Antibody Fv variants against a Halobacteriales phage repressor protein

The target is a phage repressor protein from Halobacteriales, possibly just one domain of it.

Target sequence: MTNADNMILEFFEENLLALPPSVVSYHLDFSRTHIRNRMRKLESEGLLNKVHEQRGYYEITQKGLDYLAGELKAEDLEFDD

Starting Fv, with heavy (HC) and light (LC) chains each numbered sequentially: VH: EVQLVESGGGLVQPGGSLRLSCAASGFNIEEKFIHWVRQAPGKGLEWVGWIAAAVGITDYADSVKGRFTISADTSKNTAYLQMNSLRAEDTAVYYCARLQRKGGYWGQGTLVTVSS VL: DIQMTQSPSSLSASVGDRVTITCRASQDSSRRSAWYQQKPGKAPKLLIYSASKLASGVPSRFSGSGSGTDFTLTISSLQPEDFATYYCQQWYLNLITFGQGTKVEIK

In silico complex, binder last:
């Protein structure tokens, strides 16, 4: 779990929409490549879900919301540092 | 103070076109998402679509997809709803809103009447 | 497609009554749901977000509950200013969906 990962999840919690990496990268002031890579990682951990495979939109999952609320233990997740 | 003011509503014939404006003040629209929501007379709320103004990304409800286009001019801090191929069922008060999970700001709405 | 079904469509009540309005979503939406109040000629006002959390400035007589697909809005003691139409709303996928509304009228 990187600093960007928490910021991405918090952004999706605040704005409960299906969003592409381009929107997320603009609002969080990270590179598009960095945000895309982290969003794919968060999706692989079940914290984000990809909506419309071809459009590349993501939304936060219930697991992602539970993580932000402190209801999910870090040992149930696999993250890069 | 955050405010949203819709304008451009009026009477239009079926098949016609109309452009609504949503002027924002108290925040920059490129920092937020602007939504359009409509309400037919005596009916409930129906979400129309949204825009991420900074990057021009939009999405729409199926009922309006292909006929309506949301755009923004960030230099004027204004979002737009271009409505084409209007039908009687598009008659409604149209609101623009800045919506987030914990709250939102709504305009007062502008009436669009589609009638012969 | 995501559907929100609200019940009842209208009800009559007296000042001081407990009022309960229900909403069923077609998908699990517990942290994605909200309740709005709308008075005639006015824009909607957020009452409850994330199923049960009270929005800023909303009186404590309003409460929300529910999980999975079933949600309720409760007004514990109806006040004269509470006669309005209430909508449930869901944030889901790439859509925002509203219920059809419940009109609360003076008995």
């Amino acid at each position: 779990m990187t600093n960007a990962d928490n910021m991405i999840l918090e952004f999706f919690e605040e704005n409960l929409l299906a969003l592409p990496p381009s929107v997320v990268s603009y609002h969080l002031d990270f590179s598009r490549t960095h945000i895309r890579n982290r969003m794919r990682k968060l999706e692989s951990e079940g914290l984000l879900n990809k909506v419309h495979e071809q459009r590349g939109y993501y939304e936060i999952t219930q697991k992602g919301l539970d993580y932000l609320a402190g209801e999910l233990k870090a040992e149930d997740l696999e993250f890069d540092d | 103070e955050v405010q949203l003011v819709e304008s451009g509503g009026g009477l239009v014939q079926p098949g016609g076109s109309l452009r609504l404006s949503c002027a924002a003040s108290g925040f920059n629209i490129e920092e937020k998402f602007i939504h359009w929501v409509r309400q037919a007379p005596g009916k409930g709320l129906e979400w129309v679509g949204w825009i991420a103004a900074a990057v021009g990304i939009t999405d729409y409800a199926d009922s309006v997809k292909g006929r309506f286009t949301i755009s923004a001019d960030t230099s004027k801090n204004t979002a737009y709803l271009q409505m084409n191929s209007l039908r009687a069922e598009d008659t409604a008060v149209y609101y623009c809103a800045r919506l987030q999970r914990k709250g939102g700001y709504w305009g007062q709405g502008t009436l669009v009447t589609v009638s012969s | 497609d995501i559907q929100m079904t609200q019940s009842p469509s209208s009800l009559s009540a007296s000042v001081g009554d407990r009022v309960t309005i229900t909403c069923r979503a077609s998908q699990d939406s517990s942290r994605r749901s909200a309740w709005y109040q709308q008075k005639p000629g006015k824009a909607p006002k957020l009452l409850i977000y994330s199923a049960s959390k009270l929005a800023s400035g909303v009186p404590s007589r309003f409460s929300g509950s529910g999980s999975g697909t079933d949600f309720t809005l409760t007004i514990s003691s109806l006040q004269p200013e509470d006669f309005a139409t209430y909508y449930c709303q869901q944030w889901y996928l790439n859509l925002i969906t509203f219920g059809q509304g419940t009109k609360v009228e003076i008995k």

All structures and binding effects here are model predictions, so experiments might show something different.

Consider LC S30G/Y92F first. Relative to the starting design, our initial reference, predicted affinity is lowered. LC S30 in CDR-L1 only grazes target Q62, as does the glycine, and neither aromatic at LC 92 in CDR-L3 holds a steady contact. Elsewhere, LC N94 gains contact with target A18 while HC H35 loses target L17. The changed residues' own contacts don't explain the drop, and the reference stays.

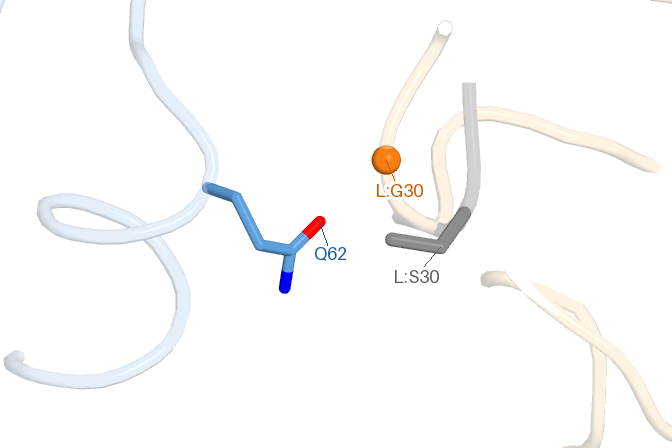
LC S30G near target Q62, with the old binder laid onto the new pose, the old side chain gray, the new one orange and target residues blue. Each close-up shows one of several predicted models, with close polar atoms joined by dashes; a bond that most other predictions lack is treated as absent in the text.

What HC A54G/LC L93T does, basically, is boost predicted binding. Glycine at HC 54 in CDR-H2 gives up most of alanine's contact with target Y26. Threonine at LC 93 keeps what leucine had: backbone hydrogen bonds with target A18 and E59, and contact with target V51. Its neighbor LC N94 gains a hydrogen bond to target H52. The loops may settle better, but neither change can be credited alone. This mutant becomes the reference.

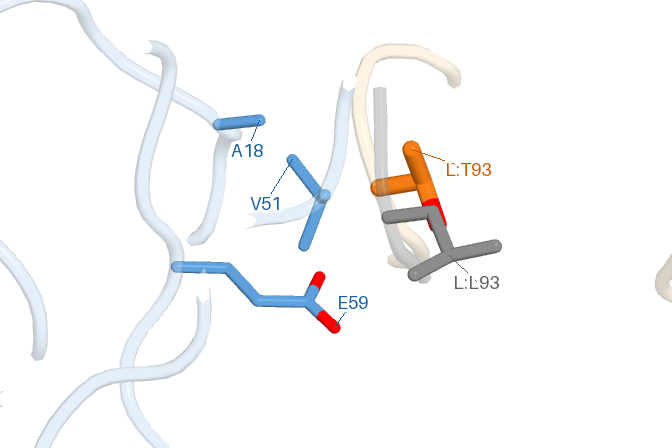
LC L93T with target A18, V51 and E59.

Mutant HC Q100N comes out as affinity-preserving in the model. The CDR-H3 glutamine rests against target E14, and the shorter asparagine keeps that contact and adds a hydrogen bond. Either amide seems to suit the spot, so the reference keeps glutamine.

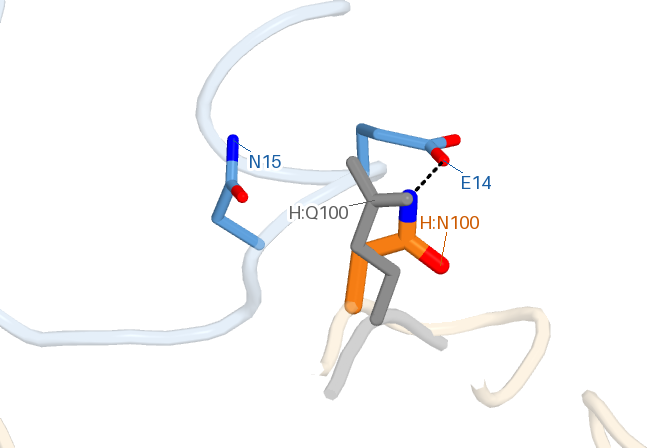
HC Q100N beside target E14 and N15.

Binding after HC F33Y/G54S is predicted to be much weaker. In the reference, HC F33 in CDR-H1 sits among target F11, N15, L17, L19, V23 and H27, a largely hydrophobic patch. The mutant has no reliable modelled pose, so its contacts can't be read. Burying a tyrosine hydroxyl could be costly, as could losing glycine at HC 54, and both changes are discarded.

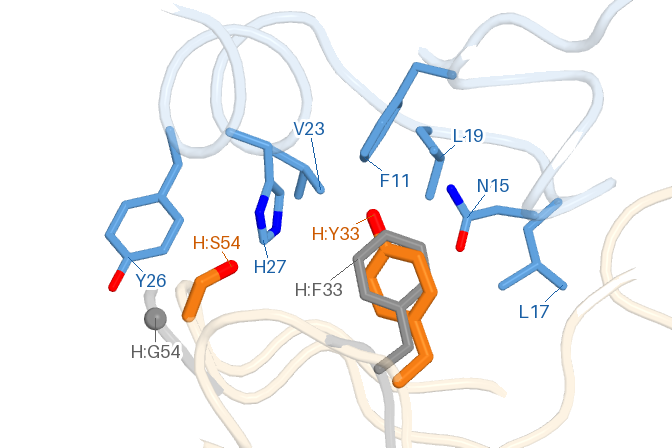
HC F33Y/G54S with target F11, N15, L17, L19, V23, Y26 and H27.

Now take HC G54R by itself. Computed affinity falls far below the reference. Arginine lies against target Y26, which glycine only brushed, but HC V55 loses its contact with that ring and HC D59 loses a salt bridge to target R55. New contacts from HC E31 to target H27 and HC I57 to target Y57 don't compensate. My reading is that a long side chain here disturbs the seating of CDR-H2. Glycine stays.

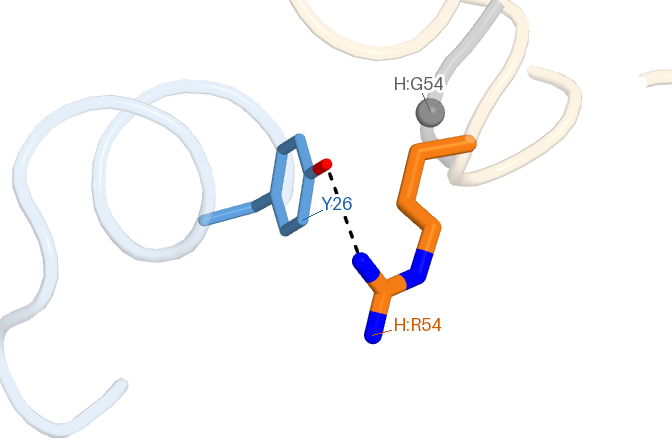
HC G54R next to target Y26.

The effect of HC E31K/LC N94G is to strengthen predicted binding. HC E31 in CDR-H1 hardly reached target H27, whereas lysine lies along target Y26 and H27 and forms a salt bridge with target D29. HC E30 also gains a hydrogen bond to target Y26. Glycine at LC 94 gives up asparagine's hydrogen bonds to target A18 and H52 and its contact with target Y57, and LC T93 slips off target V51. Reversing the charge near an aspartate is the tempting explanation, though nothing isolates it. Both changes enter the reference.

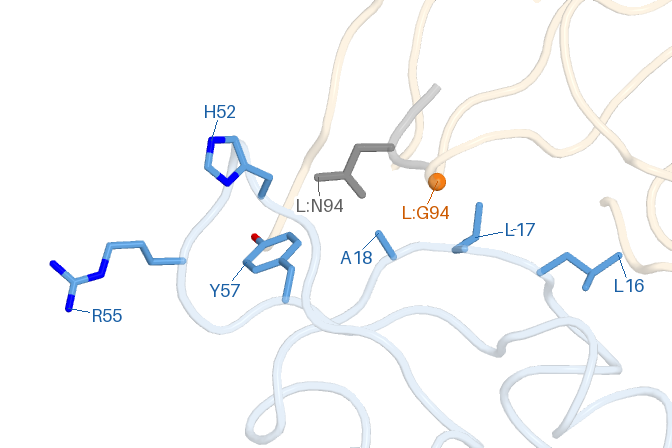
LC N94G with target L16, L17, A18, H52, R55 and Y57.

The model marks HC Q100V/R101G as strongly affinity-lowering. HC R101 anchors CDR-H3 through a salt bridge with target E13, hydrogen bonds to the backbone of target E13 and E14, and contact with target L16. Glycine keeps almost none of this, and valine at HC 100 trades the hydrogen bond to target E14 for contact with target L16. LC K53 picks up target E13 and LC W91 bonds to the target L16 backbone, but that isn't enough. Stripping both polar side chains from this acidic helix end probably explains the loss, and the reference stands.

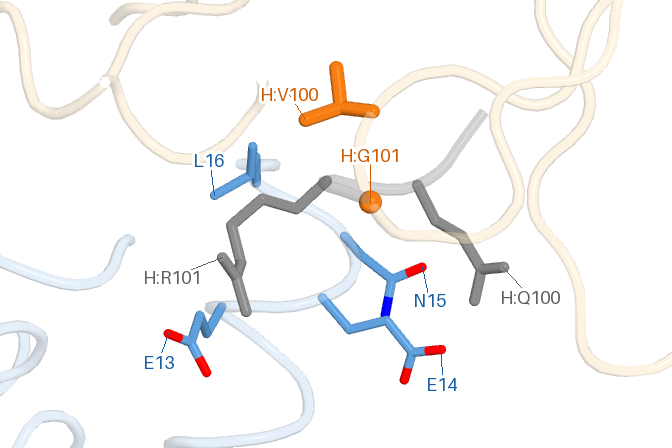
HC Q100V/R101G with target E13, E14, N15 and L16.

With HC E30I/H35V, modelled binding is weaker. Isoleucine cannot make the hydrogen bond that HC E30 makes to target Y26, and it scarcely meets the ring. Valine appears too short to reach target L17 as HC H35 does. HC W50 gains contact with target Y57, but either loss could outweigh that, and neither change is kept.

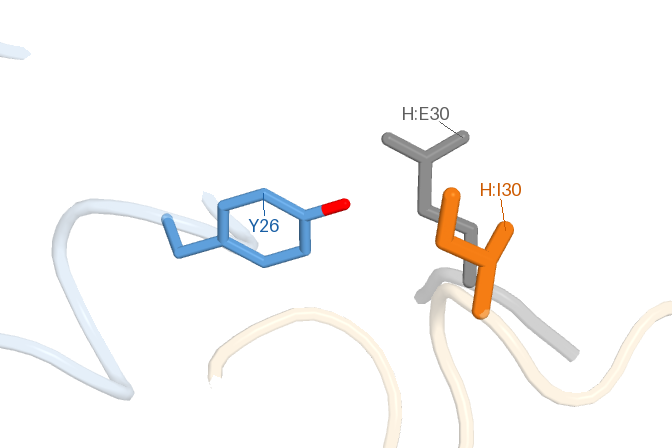
HC E30I beside target Y26.

Consider HC Q100H. Predicted affinity is lower than for the reference. Glutamine touches and hydrogen bonds to target E14, while histidine only skims it, and HC K65 ends up near the like-charged target R55. Since asparagine was tolerated, I infer that an amide meets this glutamate more easily than a ring does. Glutamine remains.

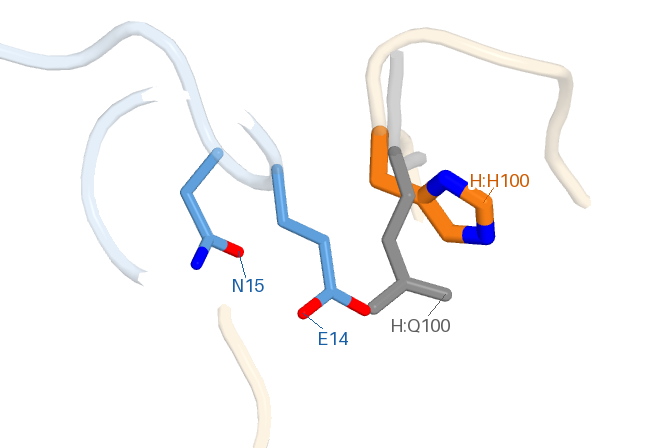
HC Q100H beside target E14 and N15.

What HC F33S/G54R does is sharply reduce predicted binding. The model finds no dependable pose. Serine would be expected to leave the hydrophobic patch under HC F33 uncovered, but HC G54R was already very damaging alone, so this mutant says little about serine itself. The reference is unchanged.

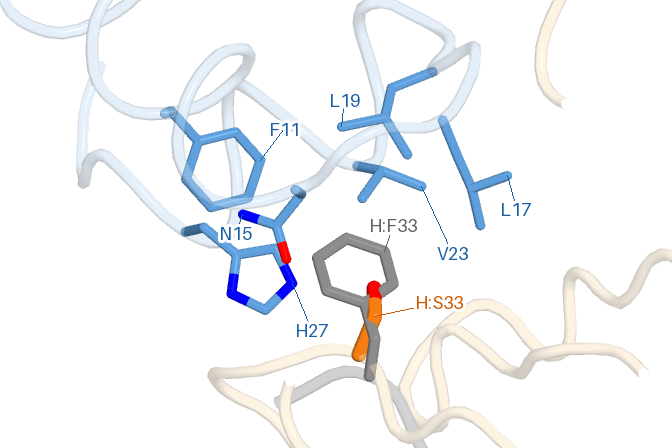
HC F33S with target F11, N15, L17, L19, V23 and H27.

Mutant HC K31S/F33I is computed to be affinity-lowering. Serine loses lysine's salt bridge with target D29 and its contact with target Y26, and the hydrogen bond from HC E30 to that tyrosine goes too. Isoleucine still meets target N15, L17 and L19, but misses target F11 and V23, which phenylalanine reached. Both changes thin out the CDR-H1 interface, so they may share the blame, and neither is carried forward.

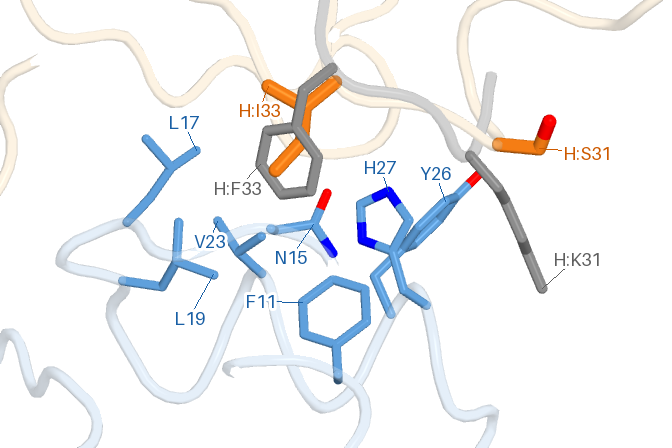
HC K31S/F33I with target F11, N15, L17, L19, V23, Y26 and H27.

Binding after HC R101H/LC R31S is predicted to be about the same. Histidine keeps arginine's backbone hydrogen bonds and its contacts with target E13, E14 and L16, replacing the salt bridge to target E13 with a hydrogen bond. Serine in CDR-L1 gives up the salt bridge to target D66 and most contact with target L65. This suggests that neither salt bridge is essential, and that shape and hydrogen bonding matter more than charge at HC 101. The reference keeps both arginines.

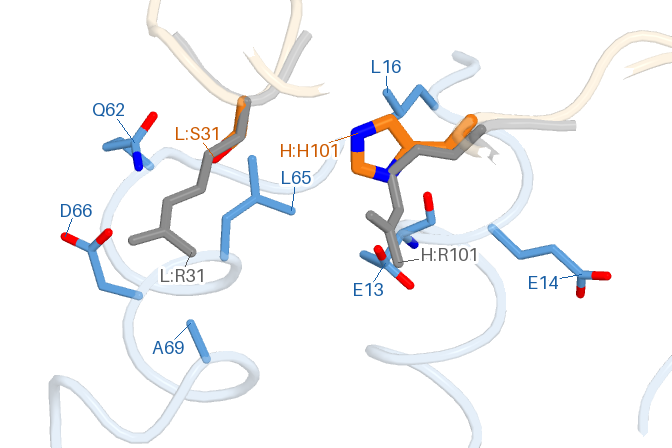
HC R101H/LC R31S with target E13, E14, L16, Q62, L65, D66 and A69.

Next take HC A52Y. Relative to the reference, predicted affinity is raised. Alanine in CDR-H2 touches only target V23. Tyrosine keeps that contact, extends along the same helix to target Y26 and H27, and hydrogen bonds to H27. It seems to fill spare room with a ring while finding a partner for its hydroxyl. As the only change, it gets the credit and joins the reference.

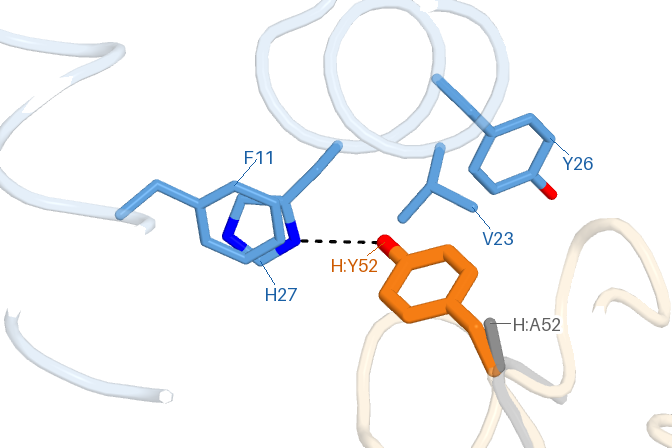
HC A52Y with target F11, V23, Y26 and H27.

What HC K102R/LC R32L does, basically, is leave predicted binding as it was. Both basic residues at HC 102 in CDR-H3 stay at the fringe, near target E14. Leucine at LC 32 exchanges arginine's hydrogen bond to the target I60 backbone for hydrophobic contact with target L16 and L65, while LC R31 loses L65. It looks like an even trade, and the reference stays.

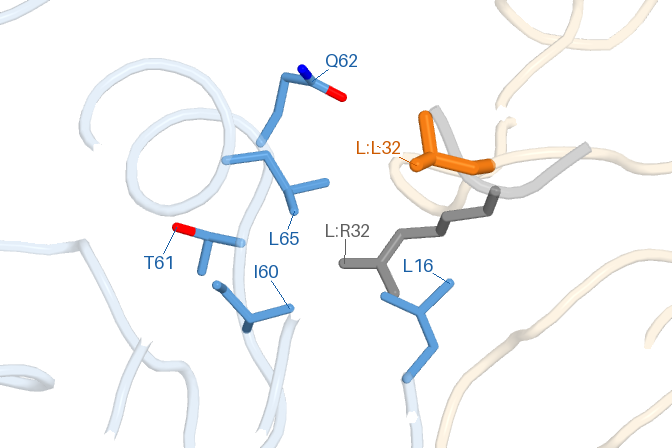
LC R32L with target L16, I60, T61, Q62 and L65.

Mutant HC W50F/Y52W rates as heavily affinity-lowering in the model. Phenylalanine at HC 50 keeps target L17 but loses target L19. Tryptophan at HC 52 reaches target F11 and still meets target V23 and H27, but loses target Y26 and the hydrogen bond to H27. Around them, HC K31 lets go of target Y26 and D29, and LC W91 of target L17. These aromatics don't appear interchangeable, though the cost can't be divided between them. Both changes are dropped.

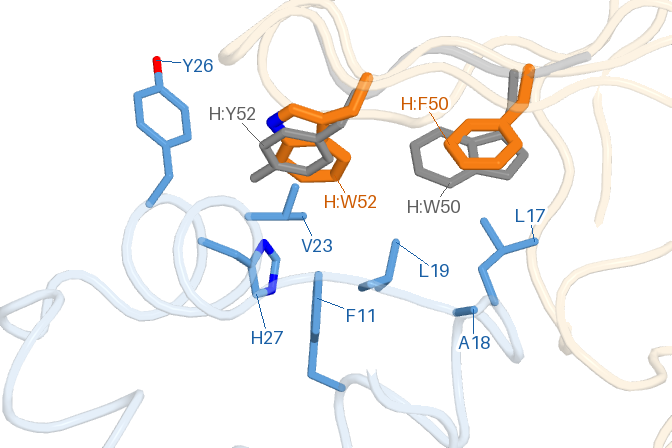
HC W50F/Y52W with target F11, L17, A18, L19, V23, Y26 and H27.

Binding after HC K102R alone is expected to be about the same. Lysine barely reaches target E14, whereas arginine forms a salt bridge with target E13. That pairing may add little because it lies at the edge and HC R101 already engages the same glutamate. Lysine stays.

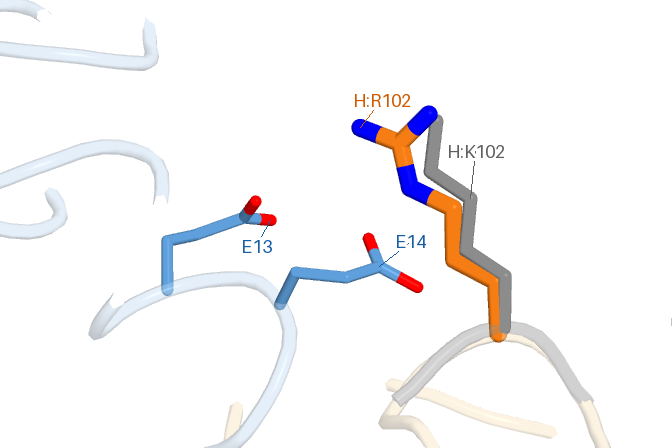
HC K102R near target E13 and E14.

The best design overall is the reference carrying HC E31K/A52Y/A54G and LC L93T/N94G. It is predicted to bind far better than the starting design, with a confidently modelled interface.

Final sequence: VH: EVQLVESGGGLVQPGGSLRLSCAASGFNIEKKFIHWVRQAPGKGLEWVGWIYAGVGITDYADSVKGRFTISADTSKNTAYLQMNSLRAEDTAVYYCARLQRKGGYWGQGTLVTVSS VL: DIQMTQSPSSLSASVGDRVTITCRASQDSSRRSAWYQQKPGKAPKLLIYSASKLASGVPSRFSGSGSGTDFTLTISSLQPEDFATYYCQQWYTGLITFGQGTKVEIK

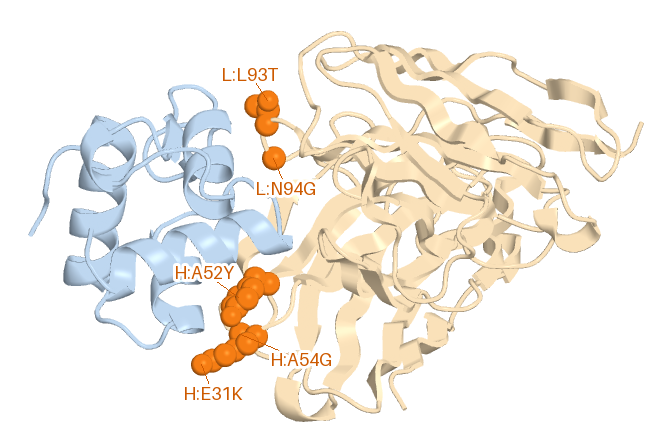
The whole final complex, with the target pale blue, the binder pale orange and side chains that differ from the start as orange spheres.

For this target, the predictions favor an aromatic core around the target's L16 to L19 loop, built from HC F33, HC W50 and LC W91, with HC H35 alongside. Along the target helix bearing V23, Y26 and H27, they favor tyrosine at HC 52, the best isolated gain, with lysine at HC 31 facing target D29 and a hydrogen bonding residue at HC 30. Target E13 and E14 suit an amide at HC 100 and arginine or histidine at HC 101. LC 93 holds target E59 through a backbone hydrogen bond, with threonine there and glycine at LC 94 in the best design. LC 31, LC 32 and HC 102 look more forgiving.

The predictions argue against a long side chain at HC 54, a ring at HC 100 and stripping the polar groups from CDR-H3. Every mutant that replaced HC F33 or HC W50 also fared worse, though always with a second change, so I would keep both. Extra salt bridges at the rim seem to offer little compared with fitting the core well.